The site on this target, a VOC family protein from Nocardioides, posed a problem of mixed chemistry. Its strands and flanking loops presented methionine, proline and tryptophan side chains alongside acidic groups and exposed backbone, so a binder had to cover greasy surface without leaving polar atoms stranded. All structures were generated by models, and every effect on binding was predicted from them rather than measured.

Target sequence: METTAGTNAPATVSLGAVNVAAHDPEGLAAFWSTVLGAPSTSPMPGLVILPATPGGFGMMFMPRTDESGSTLHLDLTVPWGSRAAEVERLLAAGAEHRWDVLDEVPWVRWTTLADPEGNLFCLGEHPPGEPTA

Starting design, an 87-residue minibinder: MRINLESLTAEEMIEIIRNQDFEWVATPNIRAEMTRDGDYLVLKIVRSDDPDDDDEDAEVYYFYISASLSPEQILRILAKIFFYLLN

Each mutant was made from the working design, the best obtained up to that point, and compared with it. Replacements were always in the binder, and the partners that they touched belonged to the target.

The first mutant carried A26S in the binder's first strand, where Ala26 had rested against target Pro43. It came out behind in the prediction. Serine kept that contact and added a hydrogen bond to the proline backbone, but the bond perhaps did not repay the cost of stripping water from a hydroxyl in a snug, apolar spot.

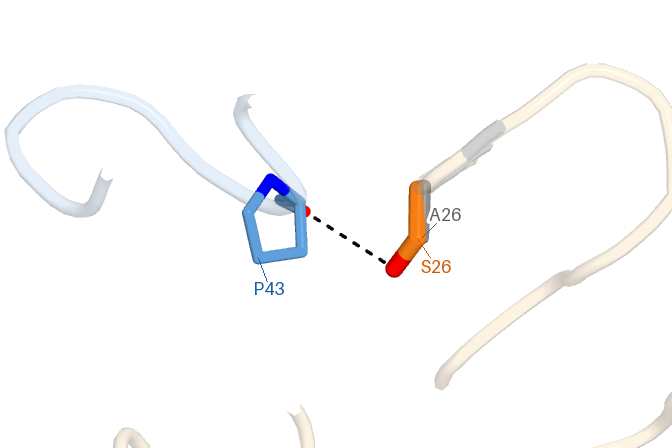
A26S beside target Pro43, with the old side chain in gray, the new one in orange and the target in blue. These views use one predicted model apiece and draw its polar contacts as dashes; the discussion ignores those that don't recur across predictions.

F63E and Y84M were introduced together. Binder Phe63, in the fourth strand, had lain against target Val105, Pro106 and Trp107, while Tyr84, in the second helix, had touched Trp107 and Val108 and hydrogen-bonded to His126. The pair was predicted to be deleterious. Neither new side chain held a steady contact, so the loss of either ring from around Trp107 could have been responsible.

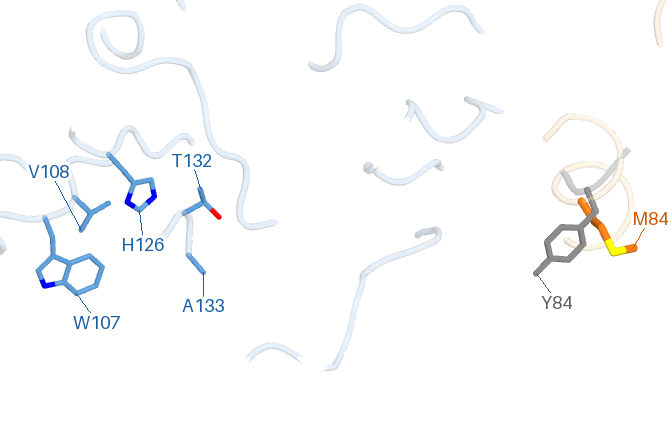
Y84M with target Trp107, Val108 and His126.

The next mutant combined I17L, at a first-helix position that only grazed target Met44, with I77S, at a second-helix position that met Val101 and Trp110. It was predicted to be neutral and was not kept. Leucine remained marginal, and serine merely brushed Trp110. Binder Arg76 gained a hydrogen bond to target Asn19, which may have offset the lost packing.

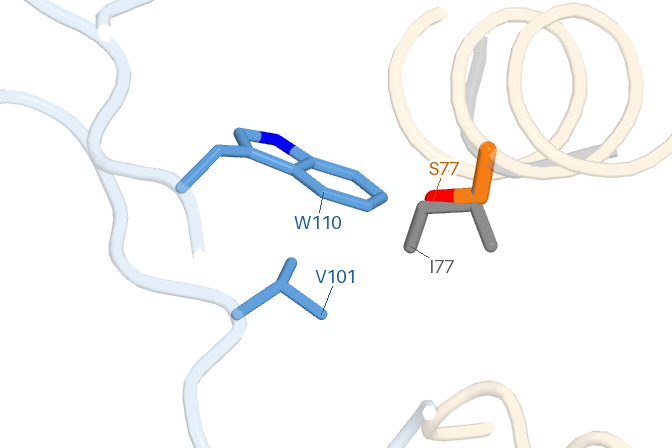
I77S with target Val101 and Trp110.

A26V and L78I altered the binder residues lying on target Pro43 and Met44, respectively. The modelled interface deteriorated. Valine still touched Pro43, but isoleucine scarcely reached Met44 and Leu47. Branching close to the backbone may have fitted poorly at either position.

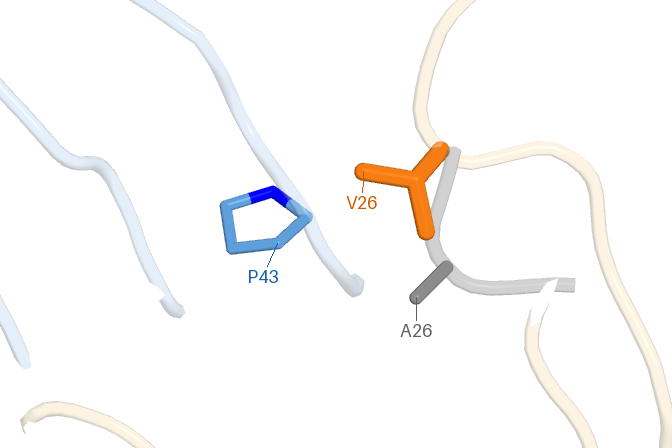
A26V beside target Pro43.

W24D was paired with F83H. Binder Trp24, in the first strand, had covered target Met44 and hydrogen-bonded to the Pro43 backbone, and Phe83, in the second helix, had sat among Ala17, Ile49, Gly58 and Met60. This mutant came out far behind in the prediction. The complex could not be modelled with confidence, leaving no new contacts to interpret. Two large hydrophobic groups had given way to smaller polar ones, a plausible cause that could not be apportioned between them.

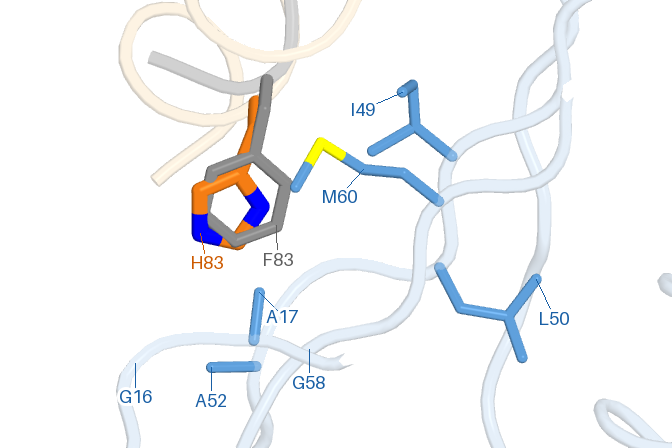
F83H with target Ala17, Ile49, Gly58 and Met60.

Another mutant joined L5H, at a loop residue touching target Pro45, to F83Y, in the pocket formed by Ala17, Ile49, Gly58 and Met60. The combination was expected to enhance affinity and became the working design. Histidine stayed on Pro45, while tyrosine preserved the phenylalanine's packing and added a hydrogen bond to the Gly58 backbone. A ring that both filled the pocket and satisfied a backbone group seemed the likelier contributor, although neither replacement was tested alone.

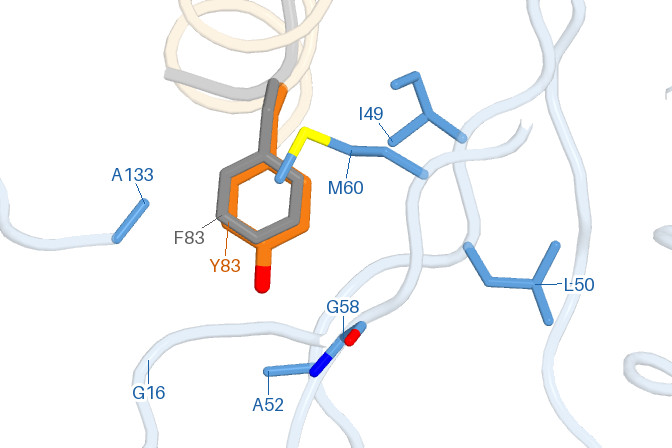
F83Y with target Ile49, Gly58 and Met60.

I17Y and Y84L followed, changing a binder residue at the fringe of target Met44 and another that at this stage lay on Trp107. The mutant came out level in the prediction and was set aside. Tyr17 settled onto Met44 as binder Met13 lost its contact there, and Leu84 touched Trp107, Val108 and the target's tail from Pro131 to Ala133. Broader contact evidently did not guarantee a gain, perhaps because a chain end is costly to immobilize.

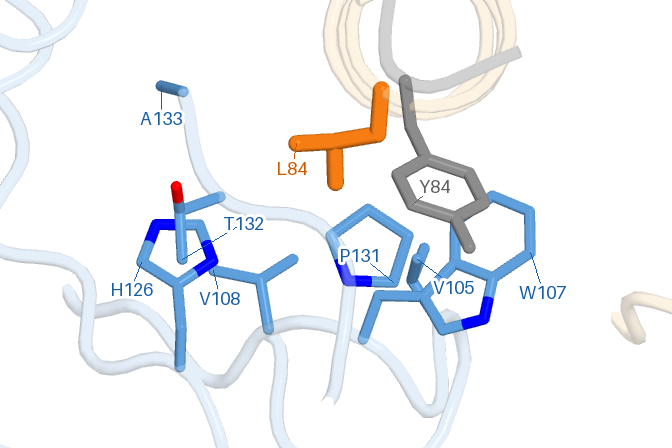
Y84L with target Trp107, Val108, Pro131, Thr132 and Ala133.

Y64H and N87Q were then applied. Binder Tyr64 had only skimmed target Glu104, and the terminal Asn87 had touched Pro51 and hydrogen-bonded to the Ala52 backbone. The pair was computed to be favorable, and both were carried forward. The new residues made the same contacts as the old, offering no direct explanation. Elsewhere, binder Ser70 and Glu72 engaged target Glu67 and Ile77 reached Trp99, so a small shift in seating may have contributed.

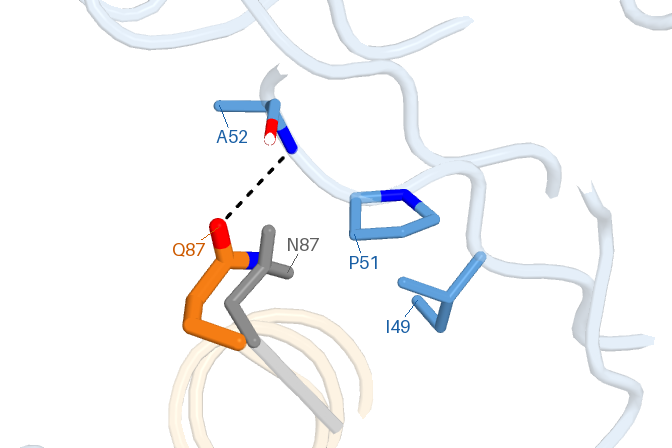
N87Q with target Pro51 and Ala52.

A10K was combined with Y84R. Binder Ala10, in the first helix, had rested on target Pro63 and Thr65, and Tyr84 on Trp107, Val108 and His126. No appreciable change in affinity was predicted, and the working design was retained. Lysine added a hydrogen bond to the Pro63 backbone, and arginine lay against Trp107 and Pro131 while forming a salt bridge with Glu130. The loss of contacts from binder Ser70 and Glu72 to target Thr65 and Glu67 may have cancelled these additions.

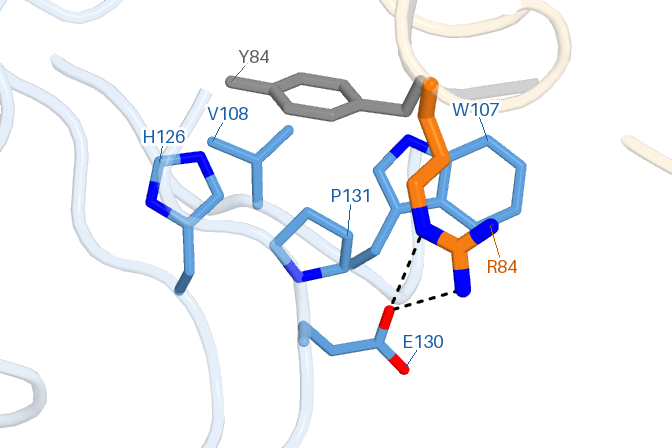
Y84R with target Trp107, Val108, His126, Glu130 and Pro131.

I3G, at a binder loop residue with no persistent partner, accompanied L78Y, at the helix position over target Met44. This mutant was expected to reduce affinity. Gly3 made no contact and Tyr78 still met Met44, but binder Ser70 and Glu72 again withdrew from the target. The bulkier ring may have disturbed the seating of the helix, or glycine may have loosened the binder's own structure.

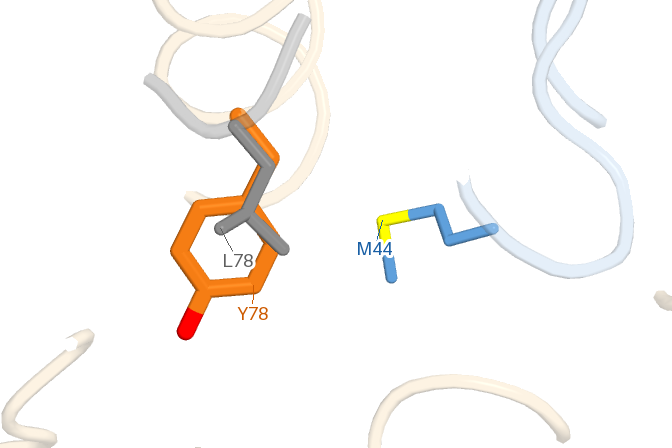
L78Y beside target Met44.

In the mutant bearing R47M and F63V, binder Arg47 had made no lasting contact from the third strand, whereas Phe63 had covered target Pro106 and Trp107. The modelled interface deteriorated sharply. Met47 also stayed clear of the target, and Val63 touched Glu104 in place of the two rings. Lost aromatic packing was the more obvious explanation, though removing the arginine could have affected the fold.

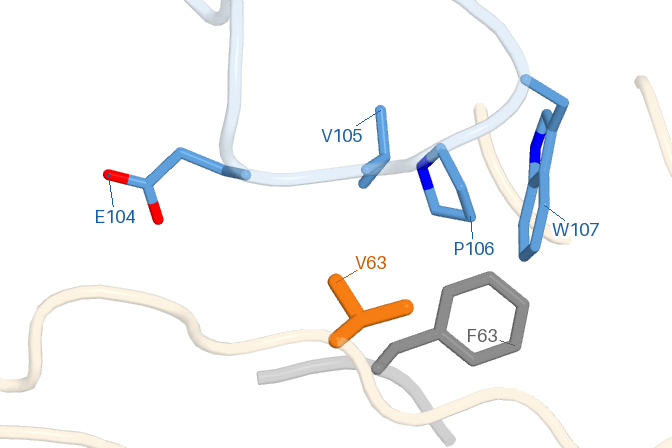
F63V with target Glu104, Val105, Pro106 and Trp107.

L78Y was next coupled with F82I, so that binder Leu78, on target Met44, changed along with Phe82, on Pro43 and Leu47. The result was computed to be unfavorable. Tyrosine spread over Pro43, Met44 and Leu47 and hydrogen-bonded to the Pro43 backbone, while isoleucine touched Pro43 and Ile49. Binder Ile77 and Leu86 both lost contacts, suggesting that redistributing bulk along the helix had compromised its neighbors' fit.

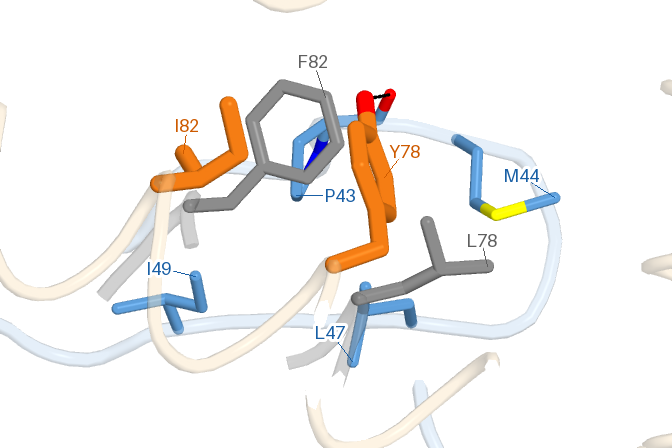
L78Y and F82I with target Pro43, Met44, Leu47 and Ile49.

W24I alone replaced the indole that had covered target Met44 and bonded to the Pro43 backbone. It was predicted to be strongly deleterious. Isoleucine hardly reached either residue and had no side-chain donor. Hydrophobicity by itself therefore appeared insufficient: like the earlier aspartate, isoleucine lacked both the reach and the NH group of tryptophan.

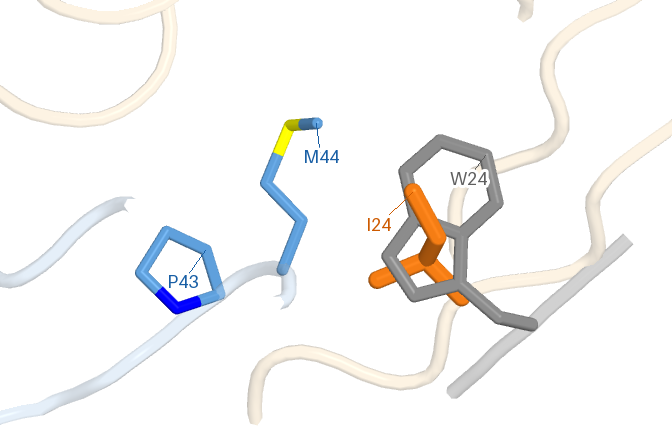
W24I with target Pro43 and Met44.

Y84R was also examined singly, again replacing the tyrosine that lay on target Trp107, Val108 and His126. It came out ahead in the prediction and entered the working design. Arginine packed against Trp107 and Pro131 and formed the salt bridge with Glu130, while binder Leu75 and Ile81 gained contacts with Met44 and Trp107, respectively. Its long side chain probably suited this position by lying along the indole and delivering a charge that tyrosine, methionine and leucine could not. The comparison implied that A10K had masked this benefit earlier.

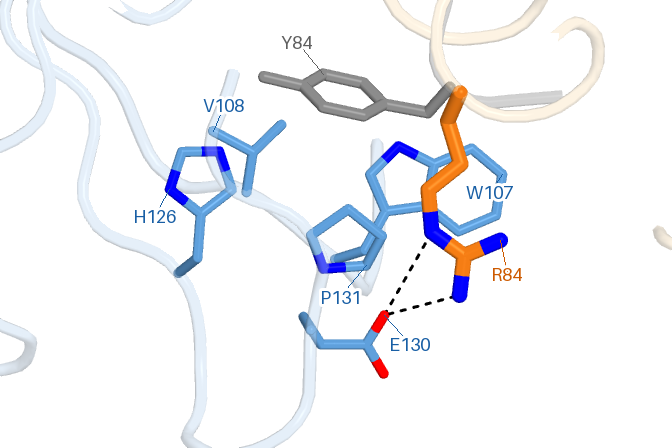
Y84R with target Trp107, Val108, His126, Glu130 and Pro131.

L86V shortened a residue at the end of the binder's second helix that had touched target Thr41, Pro43 and Ile49. The modelled interface was essentially unchanged in quality, and leucine was kept. Valine held Thr41 and Ile49 but lost Pro43, suggesting some latitude in size at this edge.

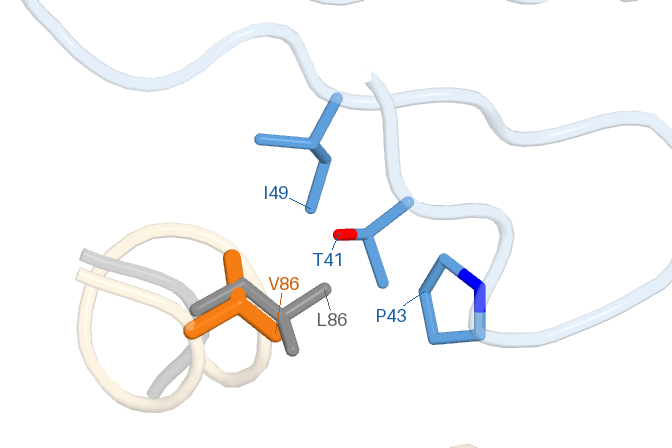
L86V with target Thr41, Pro43 and Ile49.

F63I, made on its own, changed the binder ring lying on target Pro106 and Trp107. It was expected to reduce affinity. Isoleucine only grazed Pro106 and no longer met Trp107. In keeping with the glutamate and valine mutants, this suggested that the loop was best covered by a broad, flat side chain.

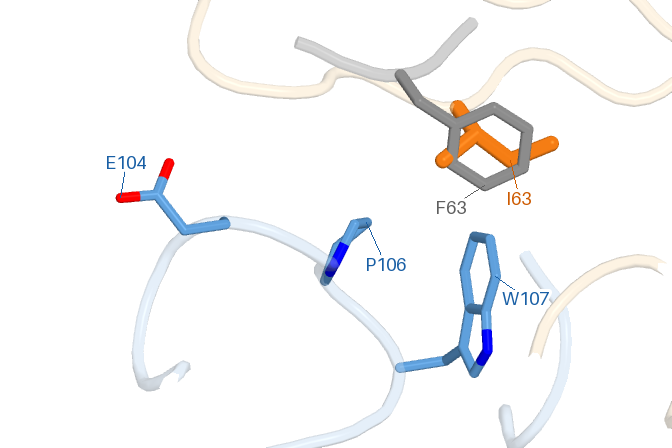
F63I with target Glu104, Pro106 and Trp107.

I81M and F82V altered adjacent helix residues of the binder, the former touching target Val105 and Trp107 and the latter Pro43. Together they were computed to be highly unfavorable. Methionine kept both partners and valine touched Pro43 and Ile49, but binder Leu75, Tyr83 and Leu86 lost contacts with Met44, Ala17 and Pro43, respectively. The helix may have sat less closely without the Phe82 ring, although these changes did not fully explain so large an effect, and methionine could have shared in it.

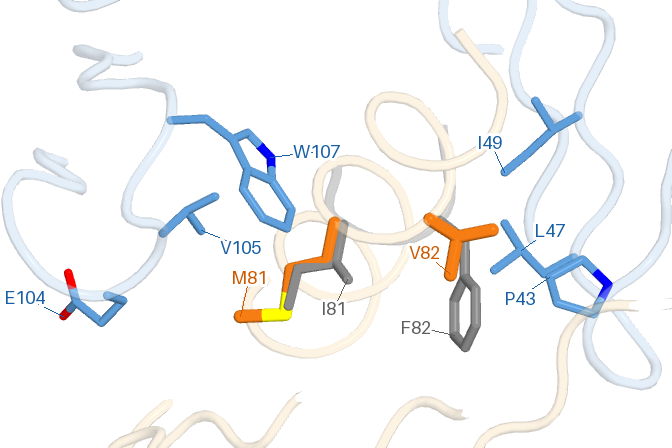
I81M and F82V with target Pro43, Ile49, Val105 and Trp107.

The best design overall carried L5H, Y64H, F83Y, Y84R and N87Q. It came out far ahead of the starting design in the prediction, and its interface was modelled with confidence.

Final design: MRINHESLTAEEMIEIIRNQDFEWVATPNIRAEMTRDGDYLVLKIVRSDDPDDDDEDAEVYYFHISASLSPEQILRILAKIFYRLLQ

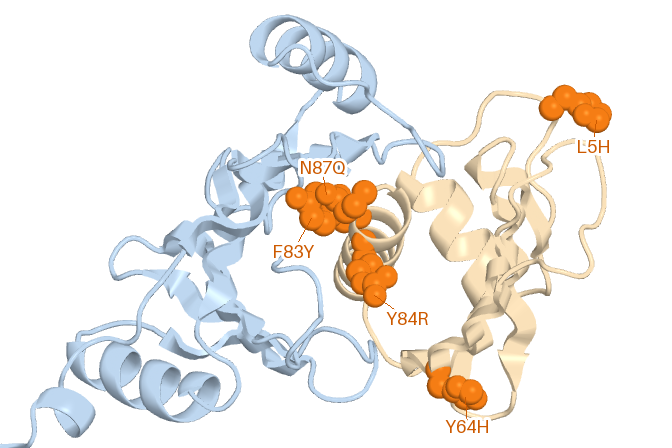
The whole final complex, with the target in pale blue, the binder in pale orange and the side chains that differ from the start as orange spheres.

Taken together, the predictions favored a binder whose second helix covered the target's strands, with aromatic side chains holding the loops on either side. The clearest preferences, each supported by a single replacement, were at binder positions 24, 26, 63 and 84. These called for tryptophan to reach the backbone of target Pro43, a small apolar alanine against that proline, phenylalanine over Pro106 and Trp107, and arginine lying along Trp107 toward Glu130. Paired replacements gave less certain support to tyrosine at position 83, filling the hydrophobic pocket and bonding to the Gly58 backbone, and to retaining Leu78, Ile81 and Phe82. Binder positions 17, 77 and 86 appeared more tolerant. The predictions disfavored trading the interface rings at 24, 63 or 82 for branched aliphatic side chains, placing acids at 24 or 63, and adding hydrogen bonds at the expense of an existing apolar fit.